Side-chain replacements in a minibinder against an HTH cro/C1-type domain

The binder covers a mostly helical surface of its target, a bacterial HTH cro/C1-type domain-containing protein. A phenylalanine and a proline form a nonpolar patch there, flanked by polar and charged side chains, several of them arginines.

Target sequence: MNGAPVHQIDSARRNPLDEQHSMARLVRELRQLTGLTQEKFAARLGVTFPTINRWENDRAKPSPLALEKIESLLRSLGDKGEALHKAYFEKEA

Starting binder, 94 residues: SIKIERREVEVDGEKITVFFVIDPELKNEELSKLTKEELELRRKLAEKNGLPEENVVVAFSGPGVRLEEYTEEDIKDFAKNKLEDYPKLMKELQ

The predicted pose of the binder on its target:
Amino acid sequence: MNGAPVHQIDSARRNPLDEQHSMARLVRELRQLTGLTQEKFAARLGVTFPTINRWENDRAKPSPLALEKIESLLRSLGDKGEALHKAYFEKEA
Amino acid sequence: SIKIERREVEVDGEKITVFFVIDPELKNEELSKLTKEELELRRKLAEKNGLPEENVVVAFSGPGVRLEEYTEEDIKDFAKNKLEDYPKLMKELQ
């Protein structure tokens, strides 16, 4: 199911924490960490800028392969990406 | 053989002009190093075309970009996002 704001009928799966950790927020925050605009970020990931825009606006979700590329880029940021990697790719500490 | 492609879209009731600067020799990893040049070109293109700078978007693109494959909606969404990015880009150059 696509993510949605709070107050959805499927509240158990769409609580406020899910919204804060959505794939759209991951992509936006990673891009902000890189300092890249959408077209430059897309080039870095080997995708198109419409794809980045759809991800950031929660109109599509990255495939598992795209998530691997996203995690790889996040890891390449070293300490700058550590908090974000922990939030989205690691189990709770 | 740098090419500039012009597209116009409507974002929130405003006419936005998007200039895609397509450089077949530009490498993807070098795009981020062009932010200052991009902002300067944005200002110059706005002035040259009699447009408010806030209604102008510039995007440098490498050889893999095929604008004919993008819909007007794709370009509209991109323009809206890029306009939101400009204040941050200008701050980072100070």

Every structure and every effect on binding described here is computed rather than measured. Each step alters the baseline, the best design so far, and is compared with it.

Step 1. What is the expected affinity change with asparagine in place of the binder's Asp85?

Result: A large decrease. Asp85, in helix 3, forms a salt bridge with target Arg31 and rests against target Thr37. The variant cannot be placed reliably on the target. Asparagine is similar in size but neutral, which suggests that the charge matters.

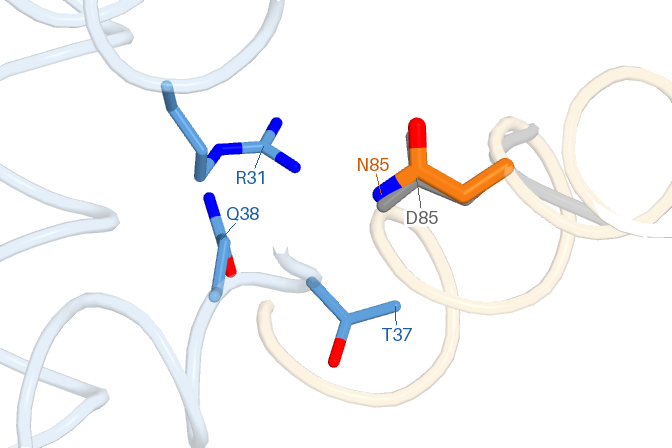
Asparagine (orange) in place of Asp85 (gray), overlaid on the earlier pose, with target Arg31, Thr37 and Gln38 in blue. Dashes in these pictures mark polar contacts in a single prediction; the text counts only contacts that most of the models share.

Step 2. Is the variant with arginine in place of Phe78 a stronger binder?

Result: No, it is predicted to be far weaker. Phe78, in helix 3, lies against target Gln38, Glu39 and Phe49. No dependable complex emerges with arginine, probably because a flexible, charged chain substitutes poorly for the ring.

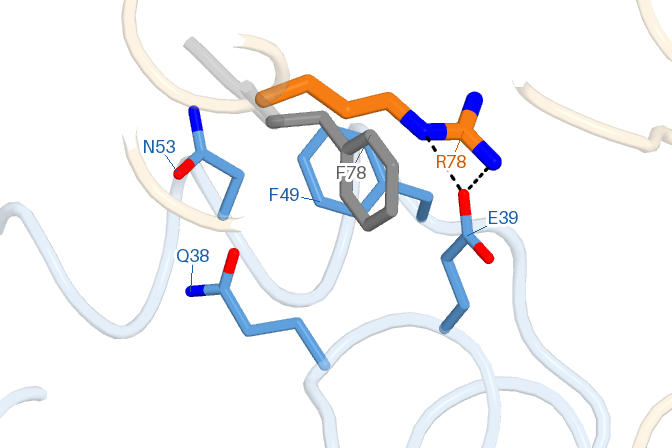
Arginine in place of Phe78, with target Gln38, Glu39, Phe49 and Asn53.

Step 3. Does tryptophan in place of the binder's Tyr70 weaken the interaction?

Result: Yes, the modelled interaction weakens. This loop tyrosine covers target Thr48, Phe49 and Pro50. Tryptophan may be too bulky for the space, though the variant's placement is too uncertain to show it.

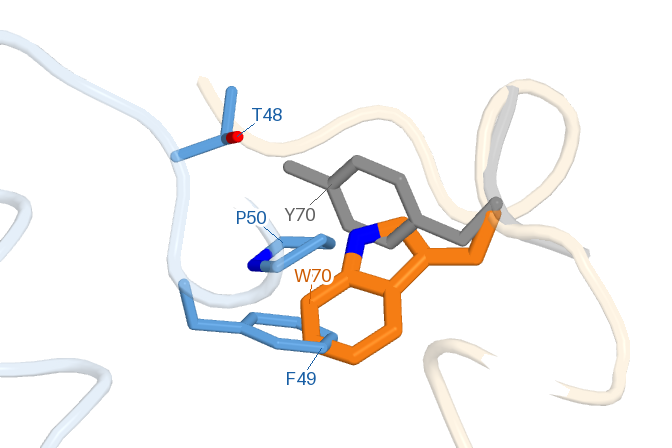
Tryptophan in place of Tyr70, overlaid on the earlier pose, with target Thr48, Phe49 and Pro50.

Step 4. Does lysine in place of Glu38 make the binder stick better?

Result: No, predicted binding is much worse. Glu38, in helix 2, pairs with target Lys40 while sitting near the negative target Glu39. Lysine leaves the binding mode unresolved. Repulsion from target Lys40 plausibly outweighs any attraction to its neighbour.

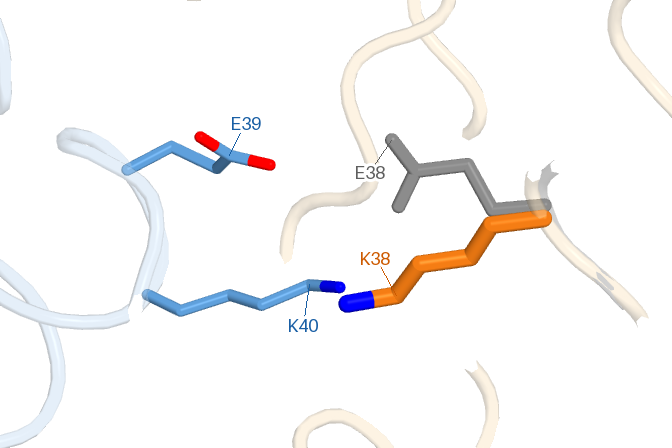
Lysine in place of Glu38, overlaid on the earlier pose, with target Glu39 and Lys40.

Step 5. Is aspartate in place of the binder's Glu38 a replacement to regret?

Result: Not really; computed binding is about the same. The shorter acid keeps the salt bridge to target Lys40 and stays near target Glu39, so charge seems to count for more than length. The baseline retains glutamate.

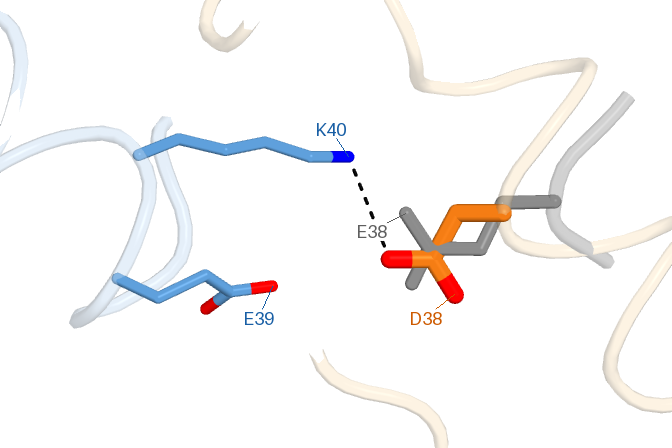
Aspartate in place of Glu38, with target Glu39 and Lys40.

Step 6. Consider a binder with tyrosine in place of Asp77 and tryptophan in place of Glu84. Is binding raised, lowered or preserved?

Result: Sharply lowered, in the prediction. Both sit in helix 3, where Asp77 forms a salt bridge with target Arg59 and Glu84 only grazes target Arg28. The variant has no trustworthy bound arrangement. Losing the bridge could be responsible, but so could the added bulk.

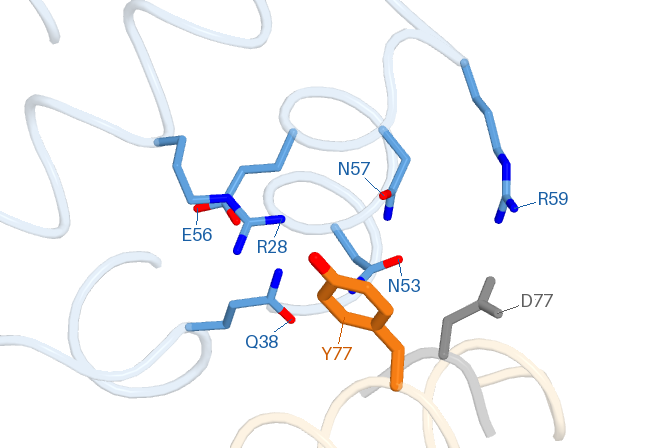
Tyrosine in place of Asp77, overlaid on the earlier pose, with target residues including Asn57 and Arg59.

Step 7. What is the expected affinity change for a binder with leucine in place of Ser32 and arginine in place of Lys88?

Result: An increase. Both original residues hardly reach the target. Leu32, in helix 1, now nestles against target Leu36 and Lys40, as suits a larger nonpolar chain. Arg88, in helix 3, hydrogen-bonds to the backbone of target Gly35, and binder Glu73 gains a salt bridge with target Arg59. Either replacement may account for the gain, and both enter the baseline.

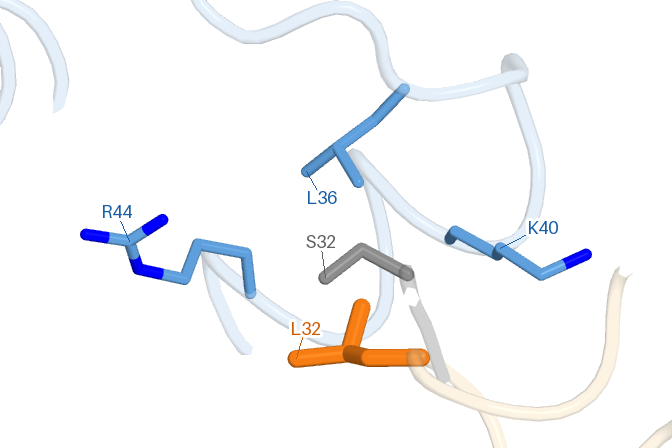
Leucine in place of Ser32, with target Leu36, Lys40 and Arg44.

Step 8. Is the variant with isoleucine in place of Phe60 a stronger binder?

Result: Yes, it is predicted to be stronger, and becomes the baseline. Either side chain at this strand 3 position merely brushes target Glu39. Elsewhere, binder Ser61 now meets target Phe49 and binder Val65 meets target Thr48 and Pro50, while binder Asp85 leaves target Thr37. Isoleucine suits strands and may help its neighbours settle onto the nonpolar patch.

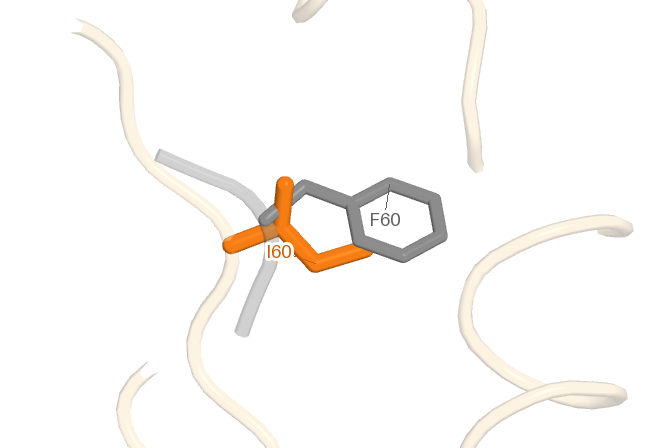
Isoleucine in place of Phe60, with no target residue near enough to draw.

Step 9. Do alanine in place of Leu32 and leucine in place of Ala59 weaken the binder's hold?

Result: Yes, the modelled hold weakens greatly. Ala32 gives up most of the contact with target Lys40. Leu59, in strand 3, touches target Glu39 and Phe49 as alanine does, but binder Ser61 and Val65 part from target Phe49 and Thr48, respectively. Leu59 may wedge the surfaces apart, although the two replacements cannot be separated.

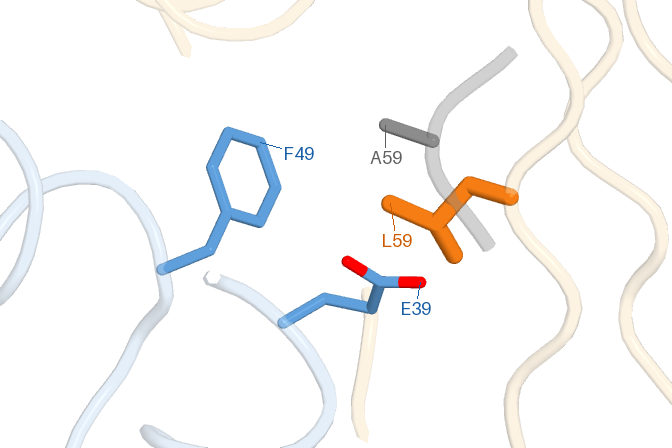
Leucine in place of Ala59, with target Glu39 and Phe49.

Step 10. Does tryptophan in place of Phe20 make the binder stick better?

Result: No, computed binding is far worse. Both rings reach target Phe49 from strand 2. With tryptophan, however, binder Ala59, Ser61 and Val65 lose their respective contacts with target Glu39, Phe49 and Thr48. The larger ring probably props this region away from the target.

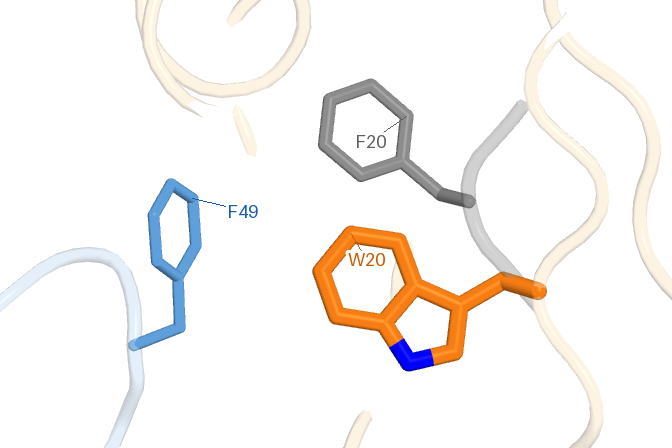
Tryptophan in place of Phe20, with target Phe49.

Step 11. Is tyrosine in place of the binder's Gly64 a replacement to regret?

Result: Probably; predicted binding gets much worse. The loop glycine skims target Thr48, whereas tyrosine finds no lasting partner. Binder Ala59, Ser61 and Val65 lose the same contacts as in step 10. Glycine may allow a loop shape that tyrosine cannot adopt.

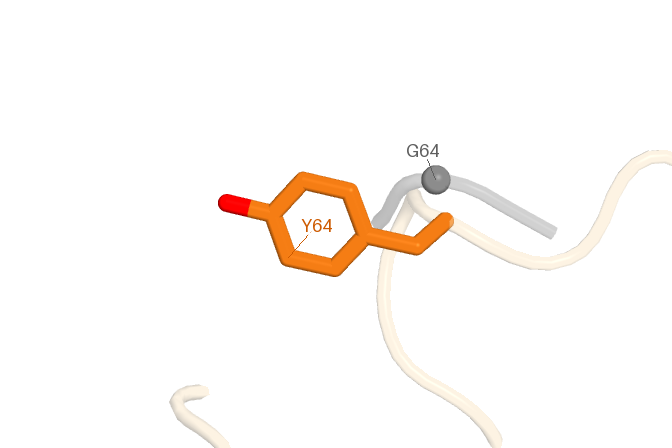
Tyrosine in place of Gly64, with the old binder overlaid on the new pose and no target residue near enough to draw.

Step 12. Consider a binder with leucine in place of Asp77 and tyrosine in place of Asn81. Is binding raised, lowered or preserved?

Result: Greatly lowered, as modelled. In helix 3, Leu77 still touches target Asn57 but cannot form the salt bridge to target Arg59. Tyr81 trades a hydrogen bond to target Arg31 for bonds to target Arg28 and Asn57. The new bonds apparently fail to make up for the old pairings, though neither replacement is tested alone.

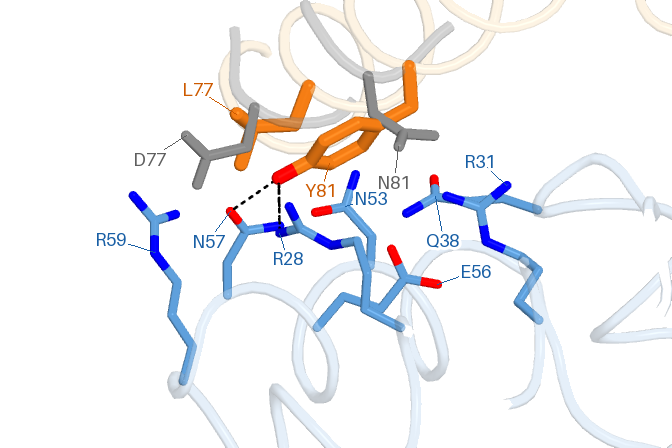
Leucine in place of Asp77 and tyrosine in place of Asn81, with target residues including Arg28, Arg31, Asn57 and Arg59.

Step 13. What is the expected affinity change with methionine in place of the binder's Tyr70?

Result: An increase, and Met70 joins the baseline. It keeps the loop against target Phe49 and Pro50 while giving up tyrosine's contact and hydrogen bond with target Asn53. No new contact explains the gain. Given the decline with tryptophan, a slim, flexible chain may fit this patch better than a ring.

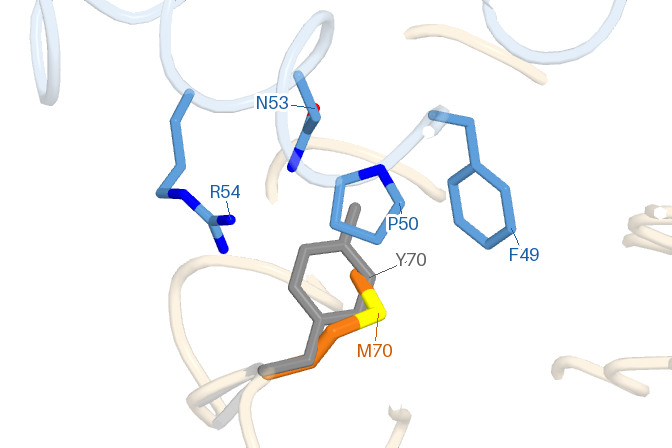
Methionine in place of Tyr70, with target Phe49, Pro50, Asn53 and Arg54.

Step 14. Is the variant with alanine in place of Val58 and arginine in place of Phe78 a stronger binder?

Result: No, it is predicted to be far weaker. Val58, in strand 3, scarcely meets target Glu39, whereas Phe78 presses on target Gln38, Glu39 and Phe49. No reliable complex emerges. Arginine alone does similar damage in step 2, so it is the likelier cause, and the effect of Ala58 remains unknown.

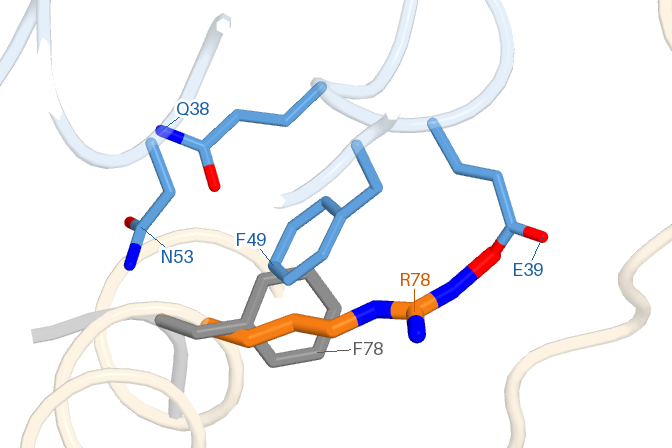
Arginine in place of Phe78, with target Gln38, Glu39, Phe49 and Asn53.

Step 15. Does aspartate in place of the binder's Leu31 weaken the interaction?

Result: Yes, the computed interaction weakens. In this baseline Leu31, in helix 1, lightly touches target Glu39, Lys40 and Ala43. Aspartate holds no steady contact, and binder Asn28 loses its packing and backbone hydrogen bond with target Ala43. An acid may be unwelcome so near target Glu39.

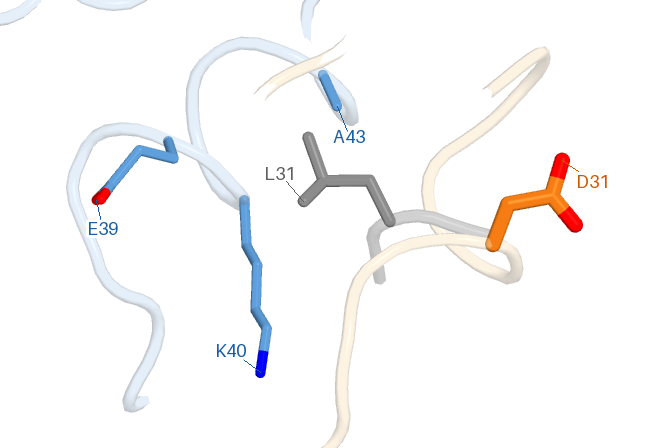
Aspartate in place of Leu31, with target Glu39, Lys40 and Ala43.

Step 16. Do threonine in place of Glu38 and asparagine in place of Ala59 make the binder stick better?

Result: No, predicted binding is worse. Thr38 loses the salt bridge to target Lys40. Asn59 gains a hydrogen bond to target Glu39, but binder Phe78 and Lys82 slip off target Gln38 and Thr37, respectively. A cost from the missing charge would fit steps 4 and 5, though crowding by Asn59 may contribute.

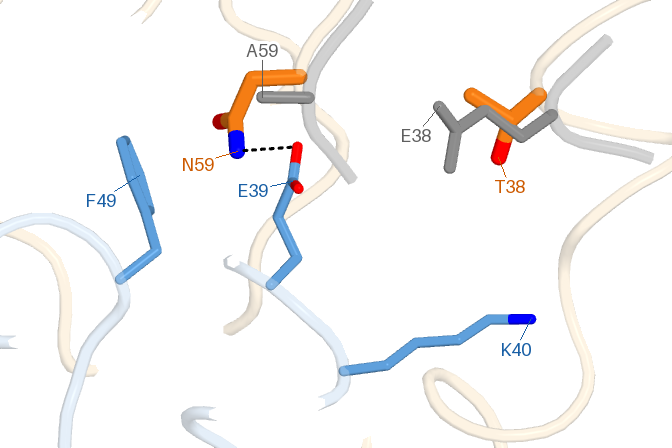
Threonine in place of Glu38 and asparagine in place of Ala59, with target Glu39, Lys40 and Phe49.

Step 17. Is valine in place of the binder's Leu31 a replacement to regret?

Result: Probably; modelled binding gets far worse. Valine sits more firmly against target Lys40 and Ala43 than leucine does, yet binder Asn81 loses its hydrogen bond to target Arg31. The local contacts do not explain the drop. Since aspartate also fares poorly, leucine's shape may help position helix 1.

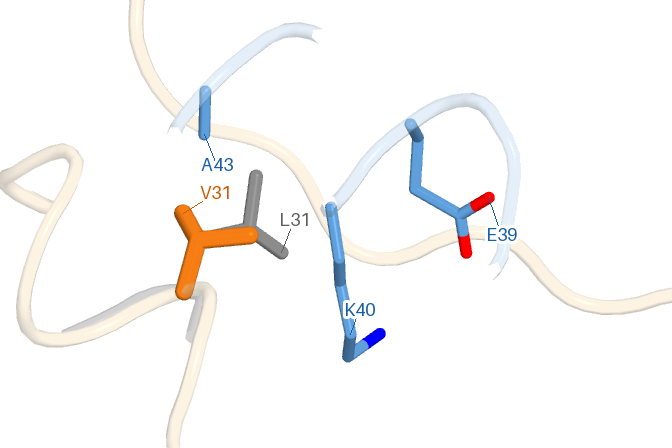
Valine in place of Leu31, with target Glu39, Lys40 and Ala43.

The best design in the series is the baseline from step 13, carrying Leu32, Ile60, Met70 and Arg88. It is predicted to bind far better than the start, with a confidently modelled interface.

Final sequence: SIKIERREVEVDGEKITVFFVIDPELKNEELLKLTKEELELRRKLAEKNGLPEENVVVAISGPGVRLEEMTEEDIKDFAKNKLEDYPRLMKELQ

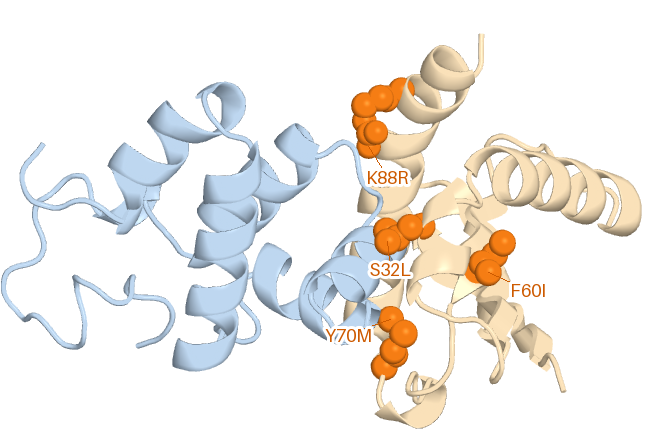
The final complex, with the target pale blue, the binder pale orange and side chains that differ from the start as orange spheres.

The predictions favor a close nonpolar fit around target Phe49 and Pro50, supplied by binder Phe20, Ala59, Val65, Met70 and Phe78, with Ser61 alongside and Ile60 apparently helping indirectly. They disfavor tryptophan at binder position 20 or 70, tyrosine at 64 and arginine at 78. Alanine is the safer choice at 59, although larger residues there appear only in paired replacements.

Around that patch, they favor complementary charges: an acid at binder position 38 for target Lys40, and Asp85 for target Arg31. The final model also pairs binder Glu73 and Asp77 with target Arg59, binder Asp74 with target Arg54, and binder Lys82 with target Glu39, while binder Asn81 hydrogen-bonds to target Arg31; none of these is tested alone. At the rim, the predictions favor keeping binder Leu31 and taking Leu32 and Arg88 together. They argue against removing an acid from a salt bridge, or adding bulk where the surfaces already meet.